# Reading mutations in a minibinder against a Rap1a domain protein

The target is a Rap1a immunity protein domain-containing protein from Alphaproteobacteria.

Target sequence: MILAGGMIVSSTGAAQALTADDVLNNMTTDQRYSYIAGVVGGLAYSRYLREQPDQAGMSCIYDWYHDAETDSWPQIATWFARHPDRQVEPLLYVLIKRECGE

Starting binder: MSLVKAVESGDEDAILEFIKIAMDNADKFSEEEFKELLKIALNGIKKFSELYPGDEDVFYLYAQLAALKQKFIIANQ

Predicted starting complex, target first:
């Protein structure tokens, strides 16, 4: 018996966006922080483009992400741990919306 | 003037030099020292942004700050 189409099998698990669990559990530290920094930077740039010449929204995102006193990483890790099967970009957007509005 | 003062004045080249020195020495700072370095760099980038609204070099500066933060985290794992 043979699976005629079995060669391509299917990868029915075609590529998909990274999840919170991928970030928390399946990346090295360098990969994790590089990826998150890139997504935050993209969200900040998109906000800058939408709101220019007003830079307050962009600045708020970067202030939140980089502030040494409030440290964004524990906030991200806690939120991601509650939603391990959700995609990274929407989860980060929720945190940024809570911190900096829409 | 000192490098820190130049950073605080929003000078782009000074900010980049400050970040590079901090990255090159990331394994030599305590957590408290590193928080202060991040604060100085962040404030310098904000000053640059105030002085030069619309200058998209600000995104490069923030990317360098993110790299510095990552370097410190890795050095202290």
């Amino acid at each position: 018996m043979i699976l005629a189409g079995g060669m391509i099998v299917s990868s029915t698990g075609a590529a998909q966006a990274l999840t919170a669990d991928d970030v928390l559990n399946n990346m090295t530290t360098d990969q994790r922080y590089s990826y998150i920094a890139g997504v935050v930077g993209g969200l900040a740039y998109s906000r800058y483009l939408r709101e220019q010449p007003d830079q307050a929204g962009m600045s708020c995102i970067y202030d939140w992400y980089h502030d040494a006193e409030t440290d964004s990483w524990p906030q991200i890790a806690t939120w991601f741990a509650r939603h391990p099967d959700r995609q990274v970009e929407p989860l980060l957007y929720v945190l940024i919306k809570r911190e900096c509005g829409e | 003037m000192s490098l820190v003062k130049a950073v605080e004045s929003g000078d782009e080249d000074a900010i980049l030099e400050f970040i590079k020195i901090a990255m090159d020495n990331a394994d030599k700072f305590s957590e408290e020292e590193f928080k202060e370095l991040l604060k100085i760099a962040l404030n310098g980038i904000k000053k640059f942004s105030e002085l030069y609204p619309g200058d998209e070099d600000v995104f490069y500066l923030y990317a360098q700050l993110a790299a510095l933060k990552q370097k410190f985290i890795i050095a202290n794992q």

All structures and binding outcomes here are computed predictions, not measurements.

## Helix 3 and target Asp63

Problem: Should I expect the binder mutation L42F to leave binding intact, or change it?

Solution: Change it, for the better, by prediction. On binder helix 3, Leu42 rests against target His66 alone, whereas Phe42 also reaches target Asp63 and Asp67. The broader ring probably covers this patch more fully. L42F joins the baseline, the best design so far.

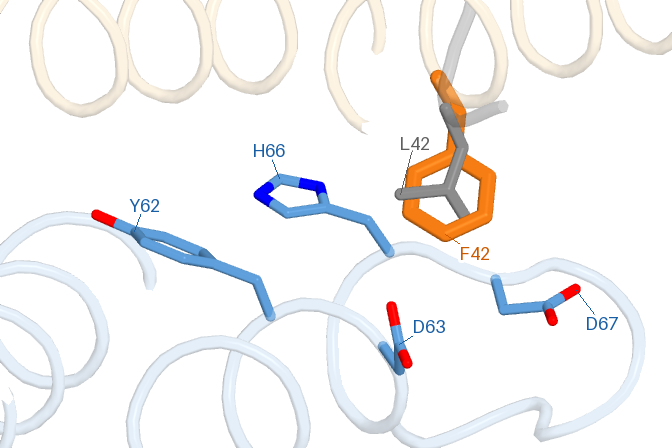
L42F beside target Tyr62, Asp63, His66 and Asp67, with the old side chain gray, the new one orange and target residues blue. Dashes in these pictures mark polar contacts in a single prediction; a bond that most other predictions lack is treated as absent in the text.

Problem: What happens to binding in the K46D mutant?

Solution: It likely goes down sharply. Binder Lys46 forms a salt bridge with target Asp63, and with aspartate there, no reliable complex emerges. Facing negative charges probably repel. Lys46 stays.

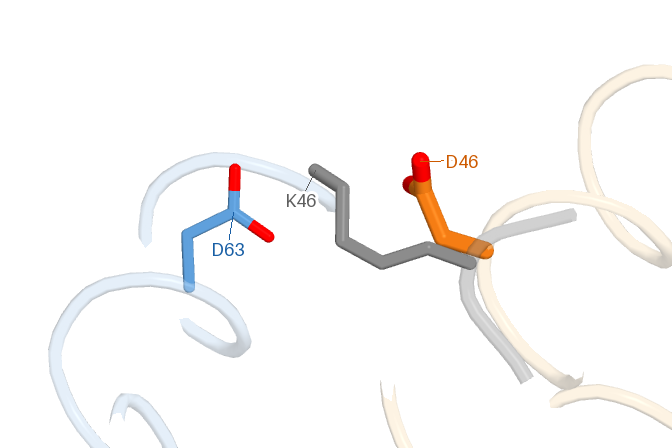
K46D beside target Asp63.

## Helix 4 and the loop before it

Problem: If I74K were the only difference from the baseline, would binding remain the same?

Solution: No, it is predicted to increase greatly. Near the end of helix 4, both side chains lie against target Asp30, but lysine offers a complementary charge, which may explain the gain. Nearby, binder Lys69 settles against target Tyr33 and binder Ile73 against target Thr29, while binder Gln70 loses its hydrogen bond to target Ser34. I74K is kept.

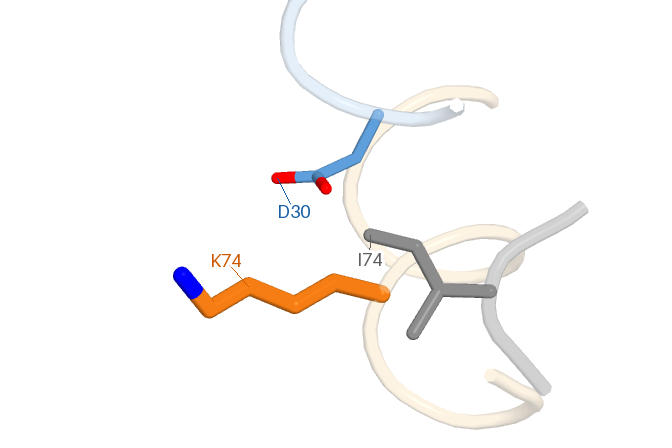
I74K beside target Asp30.

Problem: What happens to binding when the binder carries E56L?

Solution: It probably deteriorates badly. Early in helix 4, leucine touches target Tyr48 as glutamate does, but the backbone of binder Gly54 loses its hydrogen bond to that tyrosine. Glutamate may support a polar arrangement that leucine cannot. The mutation is dropped.

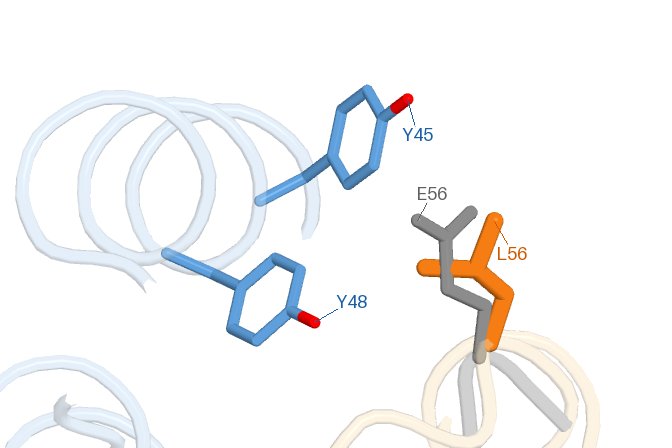
E56L beside target Tyr45 and Tyr48.

Problem: Would F59Y make the binder hold the target any differently from the baseline?

Solution: Yes, far more weakly, by prediction. Binder Phe59 nestles among target Tyr45, Tyr48, Met58 and Tyr62, while the mutant cannot be placed with confidence. This largely hydrophobic pocket may offer the added hydroxyl neither room nor a partner. Phe59 stays.

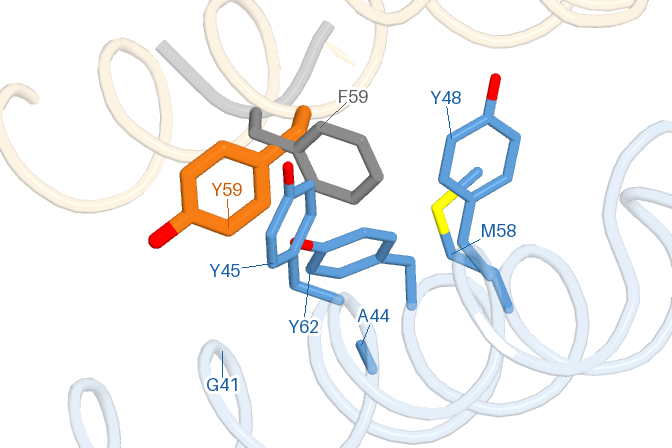
F59Y among target Tyr45, Tyr48, Met58 and Tyr62.

Problem: Should I expect K69Y to leave binding intact, or change it?

Solution: Change it, much for the worse, in the model. Binder Lys69 leans on target Tyr33, and the mutant has no dependable binding position. A rigid ring may not fit where a flexible chain does. The baseline stands.

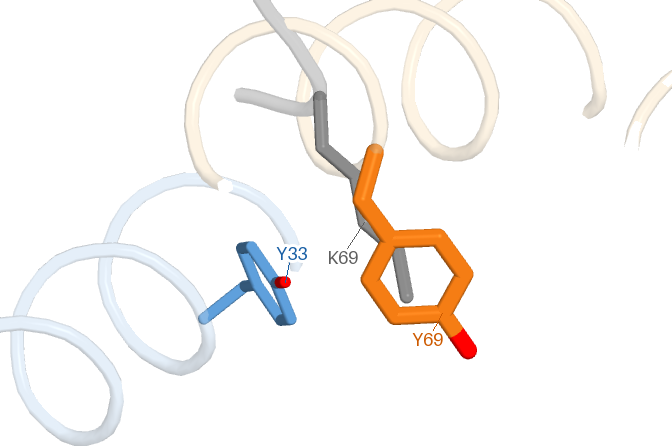
K69Y beside target Tyr33.

Problem: What happens to binding in the K69A mutant?

Solution: It likely falls steeply. Again the complex is uncertain, so excess bulk cannot be the only hazard here. Alanine is presumably too short to replace lysine's contact with target Tyr33. Lys69 is retained.

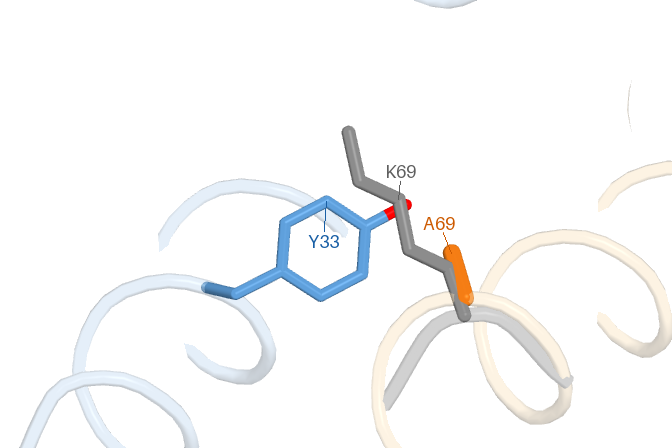
K69A, laid onto the earlier design's pose, beside target Tyr33.

Problem: If G54V were the only difference from the baseline, would binding remain the same?

Solution: No, a large decrease is expected. The backbone of binder loop residue Gly54 hydrogen-bonds to target Tyr48 and Gln55, which valine only grazes. Binder Pro53 picks up a backbone bond to target Gln55, but binder Lys74 leaves target Asp30. The loop may need glycine's backbone freedom, and Gly54 stays.

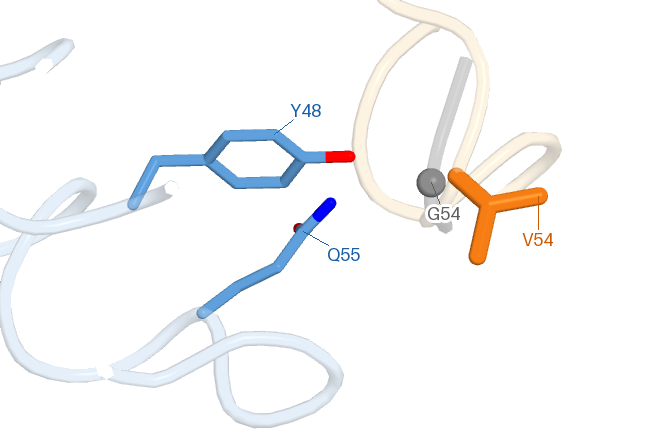
G54V beside target Tyr48 and Gln55.

## Helix 2 and the region around target His66

Problem: What happens to binding when the binder carries M23K?

Solution: It probably stays level. On binder helix 2, neither methionine nor lysine makes lasting contact with the target, so the new charge seems to have little to act on. The baseline keeps Met23.

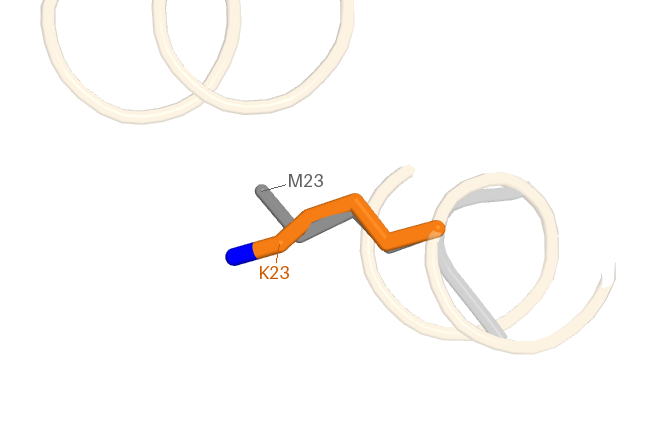
M23K, with no target residue close enough to draw.

Problem: Would F42I make the binder hold the target any differently?

Solution: Yes, much more weakly, in the model. Isoleucine keeps target His66 but gives up the ring's contacts with target Asp63 and Asp67. New contacts, from binder Lys39 to target Ala68 and binder Lys69 to target His66, apparently do not compensate. Like leucine, isoleucine may lack reach, and Phe42 remains.

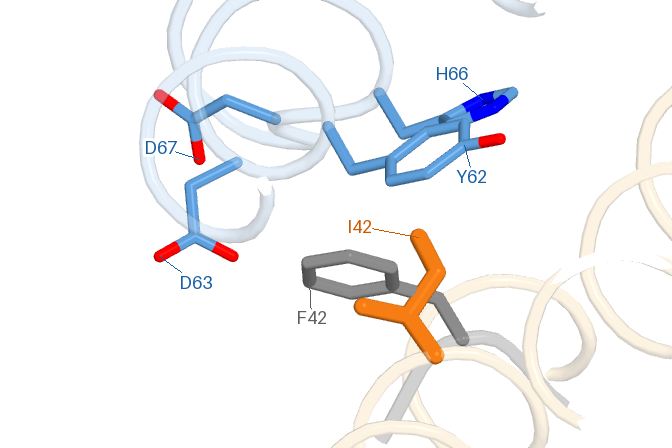
F42I beside target Tyr62, Asp63, His66 and Asp67.

Problem: Should I expect A66L to leave binding intact, or change it?

Solution: Expect a large change for the worse. On helix 4, binder Ala66 just brushes target Tyr33, Ala37 and His66, and the mutant yields no trustworthy complex. Light contact need not mean spare room: leucine probably crowds the interface. Ala66 stays.

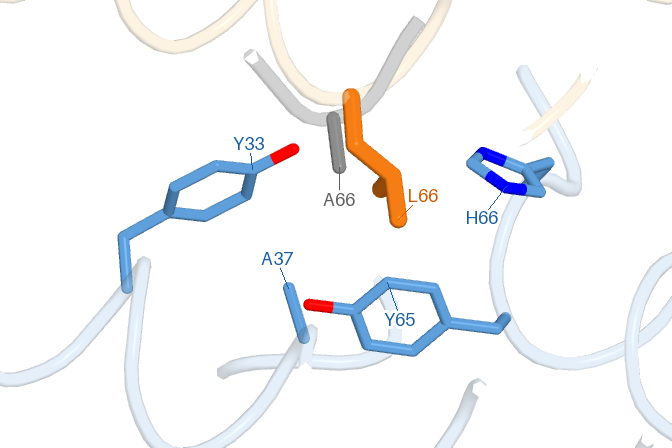
A66L among target Tyr33, Ala37, Tyr65 and His66.

Problem: What happens to binding in the L38H mutant?

Solution: It likely goes up. On helix 3, binder Leu38 has no persistent target contact, whereas His38 meets target His66, plausibly a favorable pairing of rings. Farther off, binder Gln77 gains hydrogen bonds to the backbone of target Thr29 and Asp30. L38H enters the baseline.

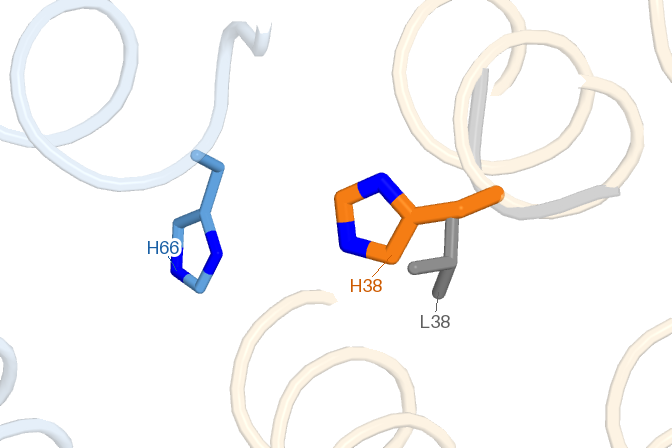
L38H beside target His66.

Problem: If K69E were the only difference from the baseline, would binding remain the same?

Solution: No, it is predicted to decrease. Glutamate trades lysine's packing against target Tyr33 for a hydrogen bond to target His66, and binder Gln77 loses its bonds to the target backbone. A long polar chain may substitute in part, where tyrosine and alanine do not. Lys69 stays.

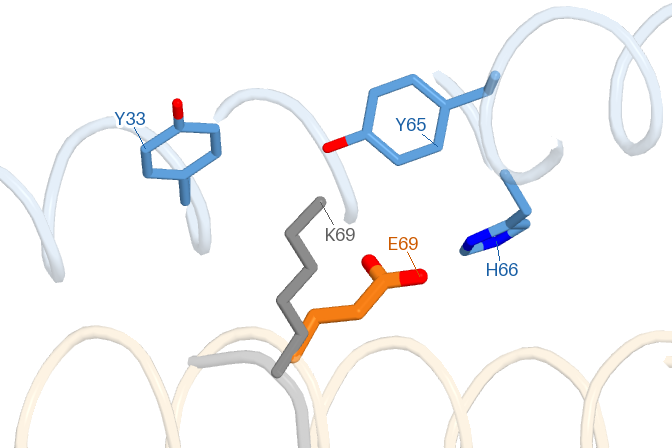
K69E beside target Tyr33, Tyr65 and His66.

Problem: What happens to binding when the binder carries F42R?

Solution: It probably stays about level. Arginine gives up packing with target Asp63 and Asp67, but still lies against target His66 and hydrogen-bonds to its backbone. Arginine and phenylalanine both offer reach and a flat end group, which may be what leucine and isoleucine lack. The baseline keeps Phe42.

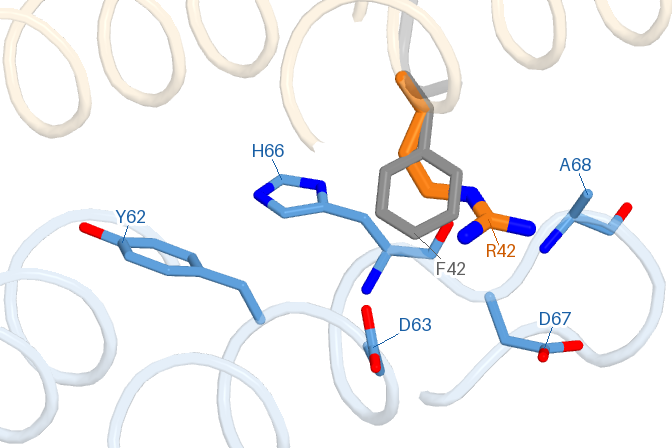
F42R beside target Asp63, His66, Asp67 and Ala68.

## Positions along helices 4 and 2

Problem: Would E56G make the binder hold the target any differently?

Solution: Yes, far more weakly, by prediction. In the current baseline, binder Glu56 both touches and hydrogen-bonds to target Tyr48, while glycine makes no steady contact. Glycine may also loosen the start of helix 4. The mutation is set aside.

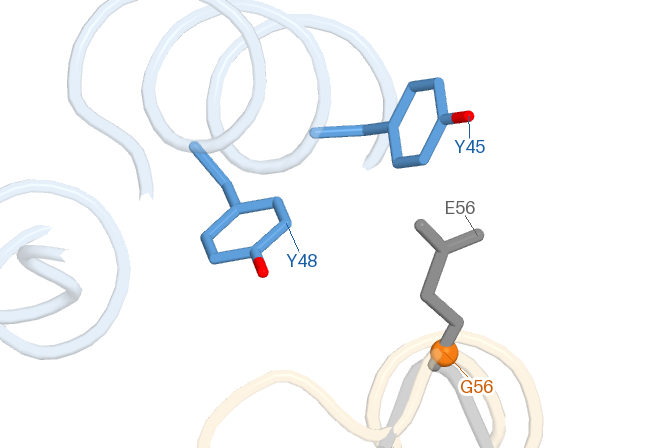
E56G beside target Tyr45 and Tyr48.

Problem: Should I expect E12K to leave binding intact, or change it?

Solution: Expect it to stay essentially intact. Neither side chain at this helix 2 position engages the target consistently, which probably explains why reversing the charge matters so little. The baseline retains Glu12.

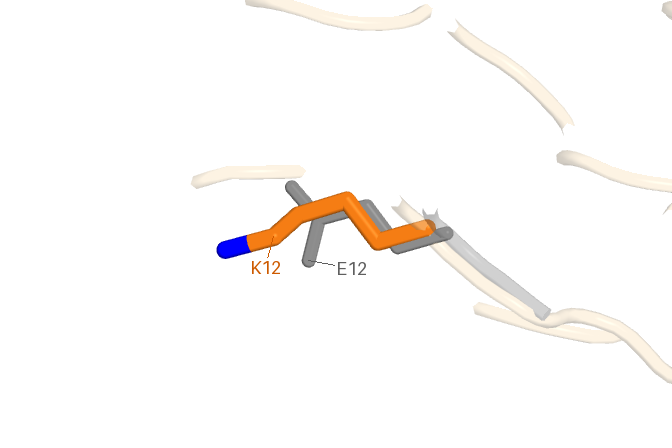
E12K, with no target residue near enough to show.

Problem: What happens to binding in the E56L mutant, now that the baseline includes His38?

Solution: It likely drops steeply again. Leucine still meets target Tyr48 but cannot hydrogen-bond to it, and binder Gly54 again loses its bond to that residue. Together with E56G, this suggests that the position needs polar chemistry as well as packing. Glu56 stays.

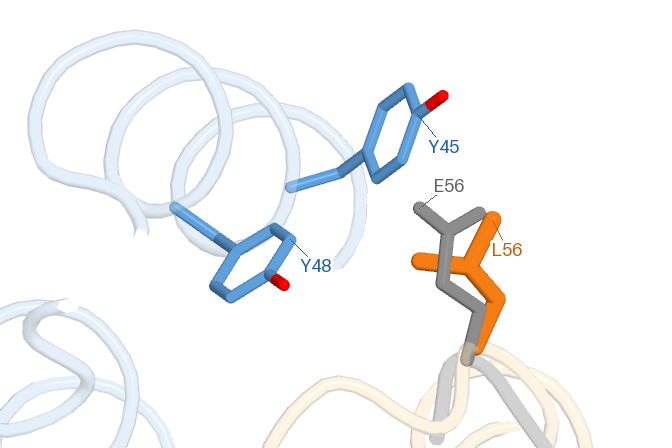
E56L with target Tyr45 and Tyr48.

Problem: If L65Q were the only difference from the baseline, would binding remain the same?

Solution: No, computed binding decreases greatly. On helix 4, binder Leu65 presses against target His66, which glutamine hardly touches, and binder Gln77 loses its bond to the backbone of target Asp30. A nonpolar surface seems to suit this spot. Leu65 stays.

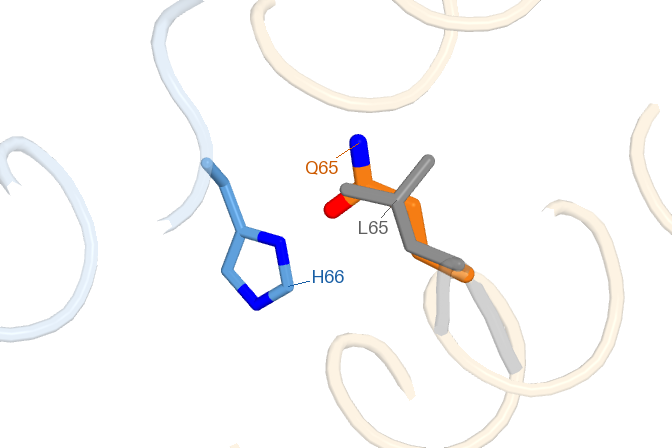
L65Q beside target His66.

## The whole interface

The best design overall carries L38H/L42F/I74K. It is predicted to bind far better than the start, with a confidently modelled interface.

Final binder: MSLVKAVESGDEDAILEFIKIAMDNADKFSEEEFKELHKIAFNGIKKFSELYPGDEDVFYLYAQLAALKQKFIKANQ

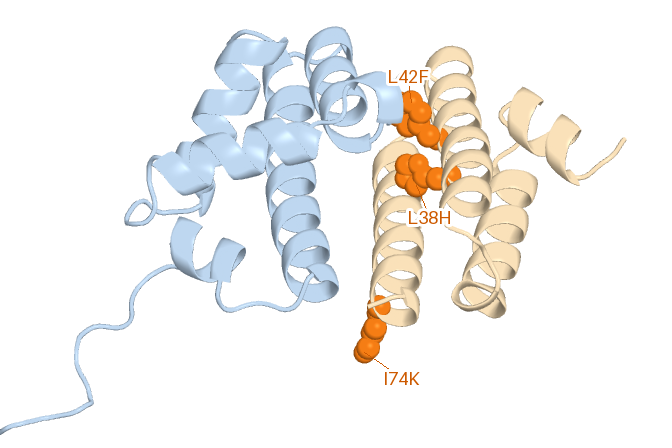
The final complex, with the target pale blue, the binder pale orange and the side chains of L38H/L42F/I74K as orange spheres.

Around target His66 and Asp63, the predictions favor a binder with histidine at 38, a large, flat-ended side chain at 42 (phenylalanine or arginine), positive Lys46 and nonpolar Leu65. Around target Tyr48, they favor binder Phe59 in the hydrophobic pocket, with Gly54 and Glu56 supplying hydrogen bonds. Toward target Tyr33 and Asp30, they favor a small binder Ala66 and lysines at 69 and 74.

They argue against giving the binder an aliphatic residue at 42, an acid at 46, valine at 54, leucine or glycine at 56, a hydroxyl on the ring at 59, glutamine at 65, bulk at 66, or tyrosine, alanine or glutamate at 69. Lysine at binder position 12 or 23, away from the interface, makes little predicted difference.